# Around a Tyrosine: Substitutions at a Nanobody–NUDIX Interface

What should a binder do with a tyrosine that stands on a helix, offering a broad aromatic ring and one polar hydroxyl? That residue is the landmark of our site. It belongs to the target, a NUDIX domain-containing protein from Haloarculaceae, with acidic and basic side chains nearby and a strand containing leucine, tryptophan and proline. NUDIX proteins typically hydrolyse nucleoside diphosphate-linked compounds.

All the structures and binding effects discussed here come from computation; none has been measured.

Target sequence: MSRIVEKACVYATRARDELLVFERPDADAGVRVPGGTVESDEPHQLAALRELEEECGVAGDRATYLGSIRRHHPRRPEIHHRHFFHAPVEERRDRWDHTVTGGGDDDGMVFRCYWLPVPAAPYALDHGFEALVHRLR

Starting nanobody sequence: EVQLVESGGGLVQPGGSLRLSCTASGMTFSIDFMGWYRQAPGNQRELAATIVLEEGPYYADSVKGRFTISRDKNTVYLQMNSLKPEDTAVYYCHLMPFRKRRPPDEYWGQGTQVTVSS

Computed backbone of the complex, before any changes:
């Protein structure tokens, strides 16, 4: 009965050891990395970079595949097949608010973006977004 | 008010050693992340070494095997051995309570200069 939803997520890093994260306006939503649903006919790598720009306003040129996990949605009959990418980025802002673009469910929300040291990520990320962060080392 | 007091910087020849220390005070929270960043002129600030929670140390690849970080309560030490000219930077003590605060406040020392000159 559960359907597979293809997701692309990105570990965007600067200076090798800092990971881009964000929080939604609802504090209970937790700390996340950029990502979202892969669109029809969209390569997963491009979906990851598109979501990075839409959700955080950060441009990336390249993304390297790290792997995937499957995660049951807690409230819906969906299995999220999350594909994780690593994207080195050149972003000088330390903290900023970004208004989400791209017309999706989150469009117009203000995401609060900031950096975590990569070694902190396993203890700080929520909802399984830490799953493959160890592959950045 | 949170305060970070750093010491131990200076000028050394290549191959030399320095030991940095940083003591944090004034917190009303548990320290989840404490460590050292560094910034050379014209570059982005980068992580050098840290201790996260009660876990073992983490080192950037560029310093691994040469630097040793340790922590005693609210004081963190960075023993820097086999120093190279590329280690020349301002070193900043950094702490962050990322489990209790969202987005977490970040606390930075004033910085201490390390210069490795041949």
């Amino acid at each position: 009965m559960s359907r597979i939803v293809e997701k692309a997520c990105v570990y965007a890093t600067r200076a090798r050891d800092e990971l881009l994260v964000f929080e939604r306006p609802d504090a209970d939503a937790g700390v996340r990395v950029p990502g979202g649903t892969v669109e029809s006919d969209e390569p997963h790598q491009l979906a990851a970079l598109r979501e990075l720009e839409e959700e955080c306003g950060v441009a990336g040129d390249r993304a390297t595949y790290l792997g995937s996990i499957r995660r049951h949605h807690p409230r819906r009959p969906e299995i999220h097949h999350r594909h994780f990418f690593h994207a080195p980025v050149e972003e000088r802002r330390d903290r900023w608010d970004h208004t989400v673009t791209g017309g999706g469910d989150d469009d117009g929300m203000v995401f609060r973006c900031y950096w975590l040291p990569v070694p902190a990520a396993p203890y700080a990320l929520d909802h399984g977004f830490e799953a493959l962060v160890h592959r950045l080392r | 008010e949170v305060q970070l007091v750093e010491s131990g910087g200076g000028l050394v020849q290549p191959g030399g050693s320095l030991r940095l220390s940083c003591t944090a005070s004034g917190m009303t929270f548990s320290i989840d992340f404490m460590g050292w960043y560094r910034q050379a002129p014209g570059n982005q600030r980068e992580l050098a070494a840290t201790i996260v929670l009660e876990e073992g140390p983490y080192y950037a690849d560029s310093v691994k095997g040469r630097f040793t970080i340790s922590r005693d309560k609210n004081t963190v030490y960075l023993q820097m051995n086999s120093l190279k000219p590329e280690d020349t930077a301002v070193y900043y003590c950094h702490l962050m309570p990322f489990r209790k605060r969202r987005p977490p406040d970040e606390y930075w020392g004033q910085g201490t200069q390390v210069t490795v000159s041949s």

Residues are numbered sequentially along each chain, not by an antibody scheme. The landmark is target Tyr123. In the starting model, binder Val52, Leu53 and Glu55 from CDR2 and Phe98 from CDR3 lie against it. Nearby, binder Tyr58 hydrogen-bonds to target Asp17, and binder Met96 covers target Leu116 and Pro117. This design is the first parent; a mutant replaces it only if its modelled interface improves.

## Glu55Lys/Pro57Ala/Arg99Ala

What happens when two CDR2 residues and one CDR3 residue change together? The modelled interface deteriorates, and the parent stays. Glu55 rests against target Tyr123, whereas Lys55 only grazes it. Position 57 has no steady contact before or after, and residue 99 trades a marginal touch on Tyr123 for one on target Val31. The whole pose moves: binder Lys100 gains a salt bridge with target Asp126, but binder Tyr37 loses its hydrogen bond to target Glu18. Perhaps the new charge pair doesn't repay the lost contacts, though the three substitutions cannot be separated.

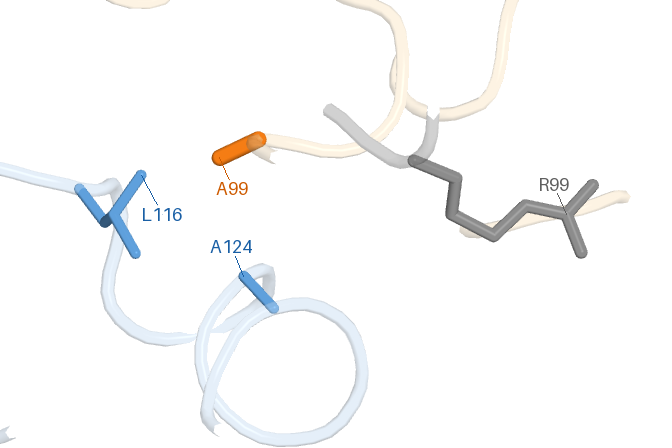
The Arg99Ala substitution, with the old binder laid onto the new pose; the old side chain is gray, the new one orange, and target residues Leu116 and Ala124 blue. Dashes in these pictures mark polar contacts in a single prediction; the text follows the consensus of the predictions, so the two can differ.

## Tyr58Leu/Met96Tyr/Pro103Met

Can CDR2 take a leucine at 58 while CDR3 takes a tyrosine at 96 and a methionine at 103? The modelled interface deteriorates severely, so the parent is kept. In that parent, Tyr58 hydrogen-bonds to target Asp17 and also contacts Pro119 and Arg137; Met96 covers Leu116 and Pro117; Pro103 lies against Arg112 and Tyr114. For the mutant, the model finds no placement it can trust, so there are no new contacts to read. Leucine's side chain cannot hydrogen-bond to Asp17, which may contribute, but the blame remains shared.

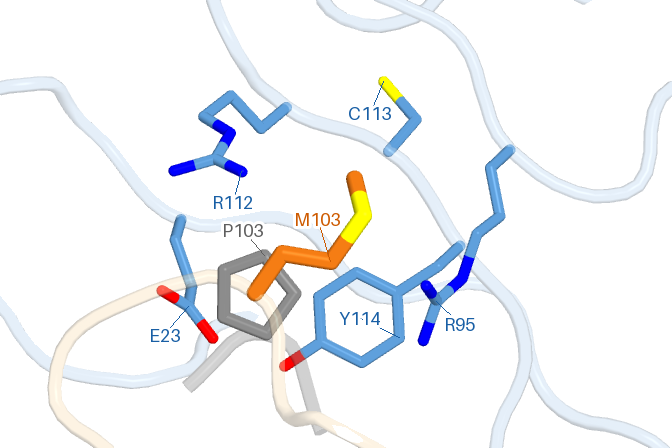
The Pro103Met substitution, with target residues Glu23, Arg95, Arg112, Cys113 and Tyr114.

## Phe98Ile/Arg101Asn/Glu106Gln

What if CDR3 gives up an aromatic ring and two charges at once? The modelled interface improves, and this mutant becomes the parent. Phe98 touches target Ala120, Tyr123 and Ala124; the smaller Ile98 keeps only Tyr123. Position 101, previously without steady contact, now makes a hydrogen bond from its backbone to target Asp126. Glu106 loses its salt bridge with target Arg95, while the side chain of Gln106 hydrogen-bonds to the backbone of Trp115. The polar, uncharged amide may suit that backbone, but no single substitution can claim the gain.

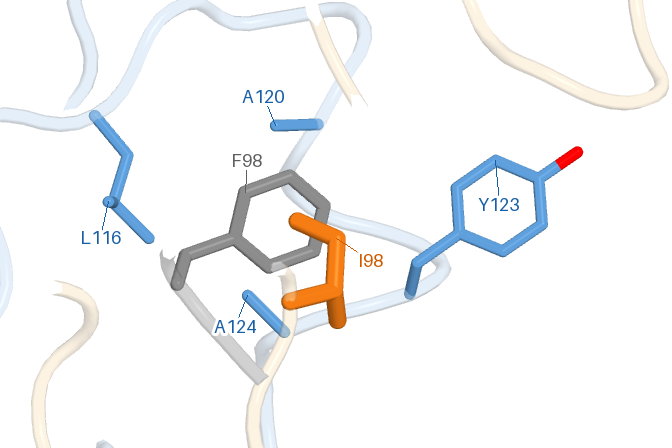
The Phe98Ile substitution, with target residues Leu116, Ala120, Tyr123 and Ala124.

## Tyr58Leu/Lys100Leu/Gln106Tyr

Now leucine goes in at 58 and 100, and tyrosine at 106. How does the new parent take it? Its modelled interface deteriorates severely, and the mutant is dropped. Leu58 still meets target Pro119 but loses both the hydrogen bond and the packing to Asp17. Lys100 had hydrogen-bonded to the backbone of target Leu125 and paired with Asp126; Leu100 does neither. Tyr106 keeps the hydrogen bond to the backbone of Trp115 and adds contact with Arg95 and Tyr114. The pose also shifts, costing binder Arg45 its salt bridge with target Glu18. A plausible reading is that nonpolar leucines cannot replace the lost polar contacts.

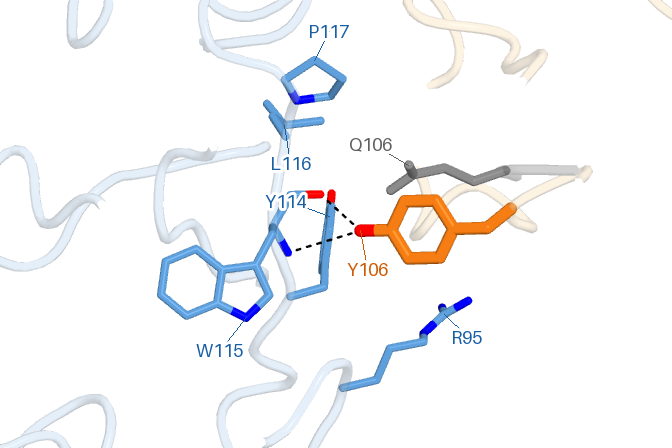
The Gln106Tyr substitution, with target residues Arg95, Tyr114, Trp115, Leu116 and Pro117.

## Met96Leu

Does it matter which hydrophobic side chain CDR3 carries at 96? Here, with one substitution on its own, the modelled interface improves, and Leu96 enters the parent. Yet both side chains cover the same target residues, Leu116 and Pro117. Elsewhere, binder Ile31 gains contact with target Tyr123 and Gln44 with Arg92, while Glu55 leaves Tyr123 and Leu47 leaves Pro119. Leucine preserves the hydrophobic match, but the contacts do not really explain why it does better.

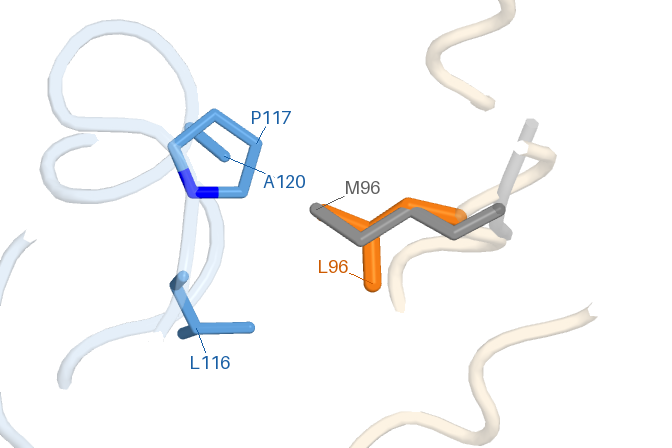
The Met96Leu substitution, with target residues Leu116, Pro117 and Ala120.

## Ile31Leu/Lys100Pro/Pro103Ile

What follows from one swap in CDR1 and two in CDR3? The modelled interface holds level, so the parent is unchanged. Leu31 stays against target Tyr123, as Ile31 did, and Ile103 stays against Glu23, as Pro103 did. Pro100 loses the lysine's hydrogen bond to the Leu125 backbone and its salt bridge with Asp126. Binder Pro104, meanwhile, gains contact with target Val31. That extra hydrophobic contact may offset the lost polar ones, at least in this combination.

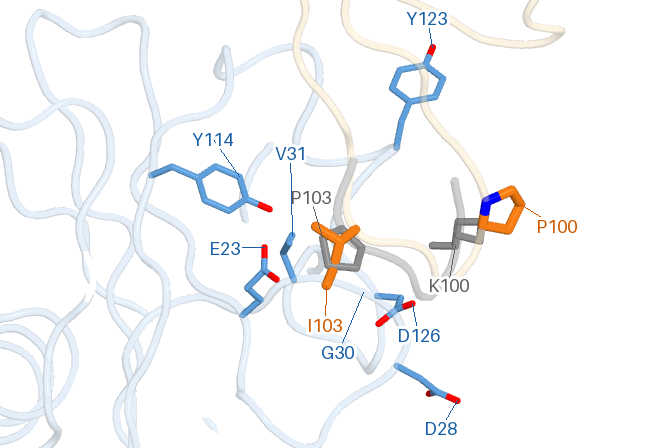
The Pro103Ile and Lys100Pro substitutions, with target residues Glu23, Asp28, Gly30, Val31, Tyr114, Tyr123 and Asp126.

## Asn101Ser

Since the parent's Asn101 reaches target Asp126 through its backbone, should its side chain matter? The modelled interface deteriorates with this substitution alone, and Asn101 is retained. Ser101 makes no steady contact. Lys100 also loses its links to Leu125 and Asp126, and Ile31 leaves Tyr123. In return, Arg102 forms a salt bridge with Asp126, and Ile98 reaches Ala124. The change apparently resettles the loop, with losses that may outweigh the gains.

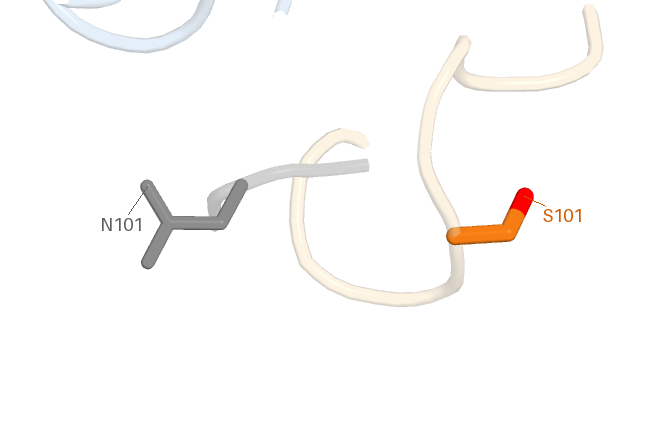
The Asn101Ser substitution, with the old binder laid onto the new pose; no target residue is close enough to be drawn.

## Phe33Tyr/Asn101His/Arg102Pro

Would a hydroxyl on the CDR1 ring, plus two new CDR3 side chains, serve the site? The modelled interface deteriorates severely, leaving the parent in place. Phe33 sits among target Pro119, Ala120 and Tyr123; Tyr33 meets Pro117 and Ala120 instead. His101 gives up the backbone link to Asp126 for a hydrogen bond to Glu23, and position 102 makes only marginal contact either way. As the pose shifts, Ile31 leaves Tyr123, although binder Leu53 arrives there. The added hydroxyl may fit this largely hydrophobic pocket less well, but the trio hides each substitution's share.

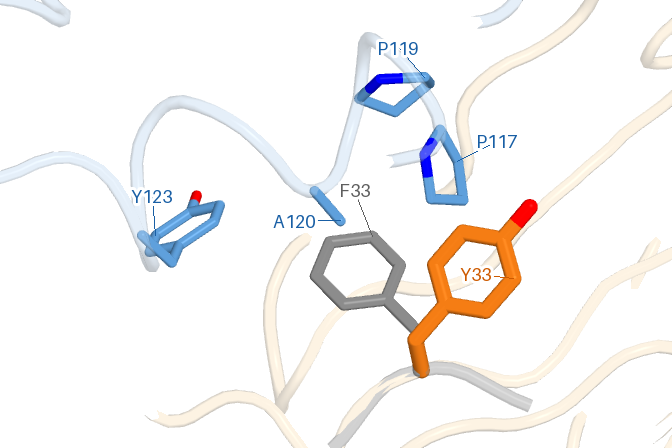
The Phe33Tyr substitution, with target residues Pro117, Pro119, Ala120 and Tyr123.

## Ile31Leu/Gly56Asp/Arg102Lys

What do a reshaped CDR1 side chain, a new acid in CDR2 and a lysine for arginine in CDR3 do together? The modelled interface improves, and all three substitutions pass into the parent. Leu31 keeps the contact with target Tyr123, and Asp56 touches nothing steadily. Lys102 retains the positive charge but moves its light contact from Gly30, Val31 and Asp126 to Ala27, Asp28 and Gly30. Pro104 gains Val31, while Lys100 loses its hydrogen bond to the Leu125 backbone and Asn101 its own to Asp126. These mixed changes do not clearly account for the gain.

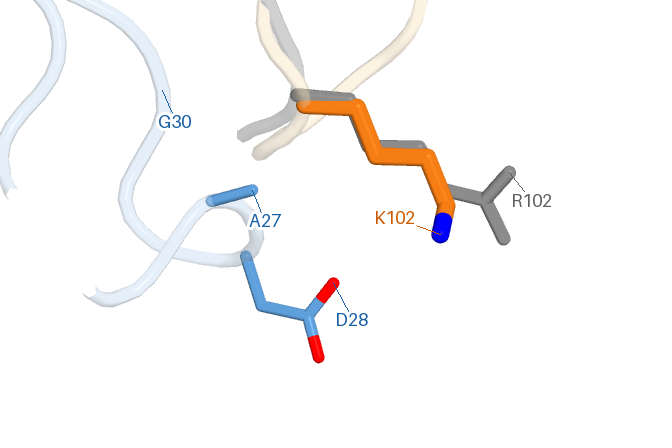
The Arg102Lys substitution, with target residues Ala27, Asp28 and Gly30.

## Val52Leu

Does CDR2 profit from a larger hydrophobic side chain at 52? The modelled interface stays level, so Val52 remains. Both side chains lie against target Tyr123, though binder Leu31 loses its contact there. The shared hydrophobic character may explain why the exchange is tolerated.

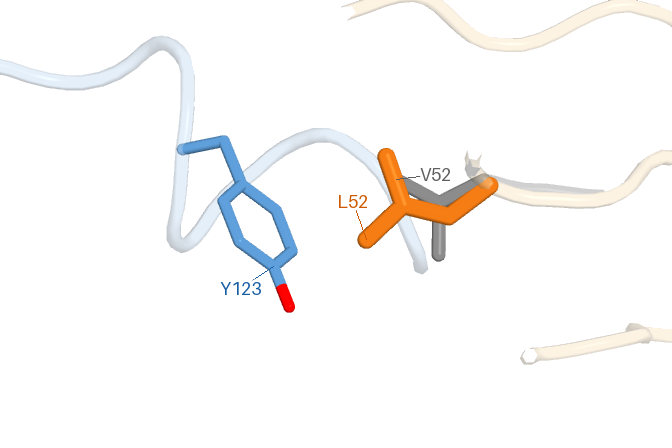
The Val52Leu substitution, with target residue Tyr123.

## Val52Leu/Leu53Gly/Glu55Asp

And if its CDR2 neighbours change too? The modelled interface is essentially unchanged, and the parent stands. Leu52 again meets target Tyr123, while positions 53 and 55 lack steady contacts before and after. Leu31 leaves Tyr123, and Pro104 leaves Val31. With no steady contact to lose at 53 or 55, little change there is unsurprising.

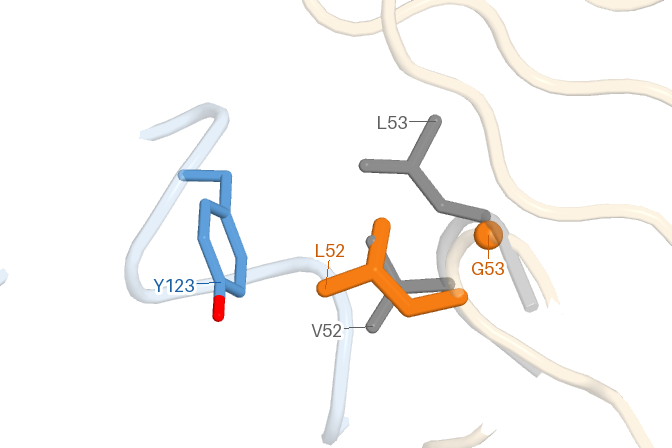
The Val52Leu and Leu53Gly substitutions, with target residue Tyr123.

## Val52Leu/Leu53Gly/Arg99Phe

Can an aromatic ring at CDR3 position 99 find a partner when those first two CDR2 changes return? The modelled interface shows no real change, and the parent is retained. Phe99, like Arg99, makes no steady contact. Leu52 holds target Tyr123 while Leu31 loses it; Pro103 takes over Val31 from Pro104, and the backbone of binder Gly42 hydrogen-bonds to target Arg92. A ring that finds no partner probably contributes little.

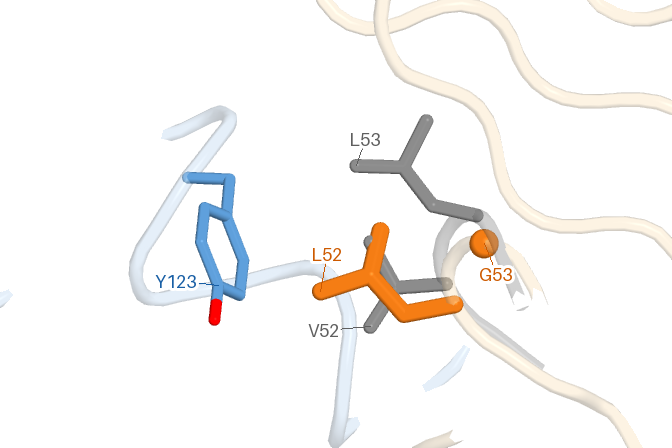
The Val52Leu and Leu53Gly substitutions in the mutant that also carries Arg99Phe, with target residue Tyr123.

## Leu31Lys/Phe33Asp/Ile98Gly

What becomes of the area around target Tyr123 when CDR1 receives two charges and CDR3 a glycine? The modelled interface deteriorates severely, and the parent is kept. Leu31 and Ile98 both lie against Tyr123, and Phe33 touches it along with Pro119 and Ala120. The mutant has no reliably modelled placement. Removing three hydrophobic side chains, two of them in favour of charge, likely strips away what this patch needs, though the individual costs are unknown.

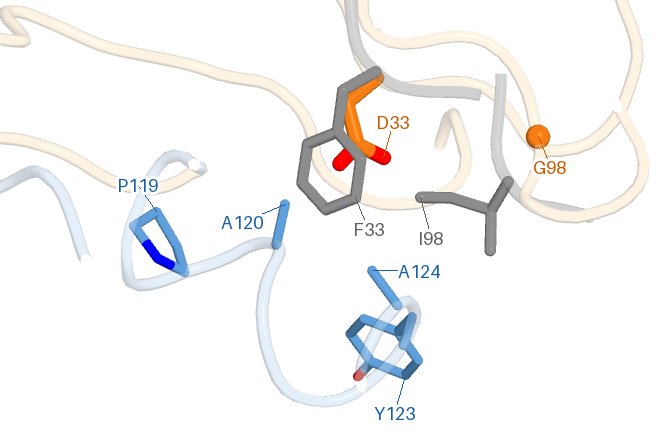
The Phe33Asp and Ile98Gly substitutions, with target residues Pro119, Ala120, Tyr123 and Ala124.

## Asp105Arg

Does reversing a charge in CDR3 disturb the interface? The modelled interface neither gains nor loses appreciably, so Asp105 stays. Neither side chain makes steady target contact, which fits the small effect. Nearby, binder Gln106 picks up contact with target Leu116.

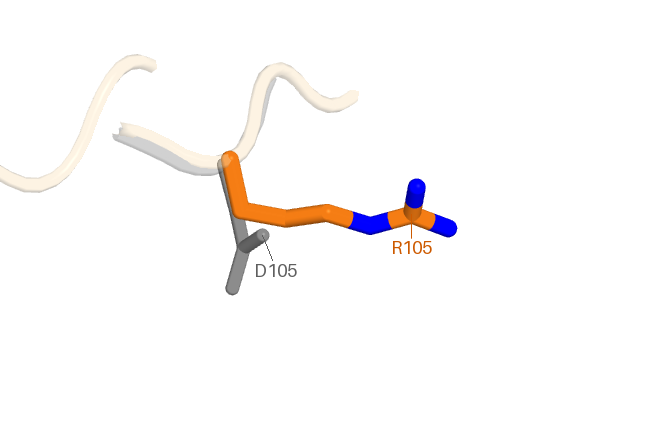
The Asp105Arg substitution; no target residue is close enough to be drawn.

## Thr50Ser/His94Lys/Ile98Thr

What if CDR2 loses a methyl group while CDR3 gains a lysine and a threonine? The modelled interface deteriorates severely, and the parent survives. Ser50 keeps only a faint touch on target Pro119. Lys94 holds Pro117 and even adds a salt bridge with Glu18. Thr98 still meets Tyr123, but the pose shifts, and both Leu31 and Phe33 lose that tyrosine. Threonine's greater polarity may suit the patch less than isoleucine, although the mutant cannot isolate it.

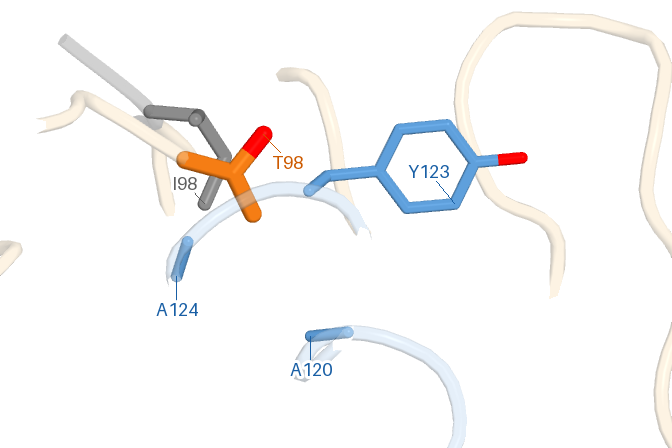
The Ile98Thr substitution, with target residues Ala120, Tyr123 and Ala124.

## Thr28Ile/Val52Leu/Pro97Glu

Do changes in all three CDRs move the balance? The modelled interface remains about where it was, and the parent is not replaced. Positions 28 and 97 have no steady contact in either version, while Leu52 keeps target Tyr123. Ile98 additionally reaches Ala124. Two positions away from the contacts and one conservative swap would be expected to change little.

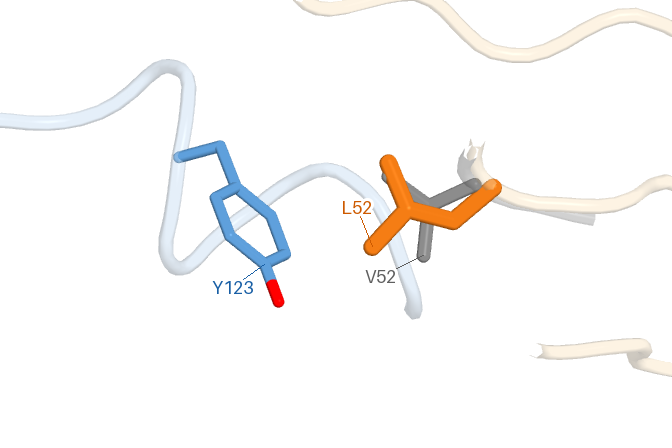
The Val52Leu substitution in the mutant that also carries Thr28Ile and Pro97Glu, with target residue Tyr123.

## The best design and what the target wants

Which design stands at the end? It is the Ile31Leu/Gly56Asp/Arg102Lys mutant, which also carries Phe98Ile, Arg101Asn, Glu106Gln and Met96Leu. Its modelled interface is far better than the starting design's.

Final nanobody sequence: EVQLVESGGGLVQPGGSLRLSCTASGMTFSLDFMGWYRQAPGNQRELAATIVLEEDPYYADSVKGRFTISRDKNTVYLQMNSLKPEDTAVYYCHLLPIRKNKPPDQYWGQGTQVTVSS

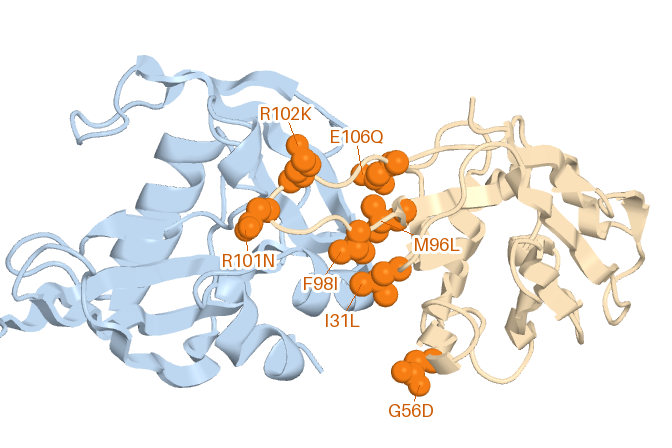
The whole final complex, with the target pale blue, the binder pale orange, and the side chains that differ from the start shown as orange spheres.

So what does this target ask of a binder? Around target Tyr123, Pro119 and Ala120, the predictions favor hydrophobic side chains: leucine or isoleucine at 31, phenylalanine at 33, valine or leucine at 52 and isoleucine at 98. Leucine at 96 suits target Leu116 and Pro117, and its advantage over methionine is seen in isolation.

Polar partners matter at the edges. The model keeps Tyr58 with target Asp17, Tyr37 and Arg45 with Glu18, and Gln106 with the backbone of Trp115. Asn101 is favored over serine in a direct comparison, yet its hydrogen bond to Asp126 is absent from the best design, so that bond is not the whole reason.

What is best avoided? Leucine at 58 appears only in severely weakened mutants, as do charge at 31 and 33 and glycine or threonine at 98, always alongside other changes; those are cautions, not isolated verdicts. Positions without steady contacts, such as 105, look more forgiving. The predictions favor keeping the hydrophobic cluster around Tyr123 intact and placing polar groups where the target offers them a partner.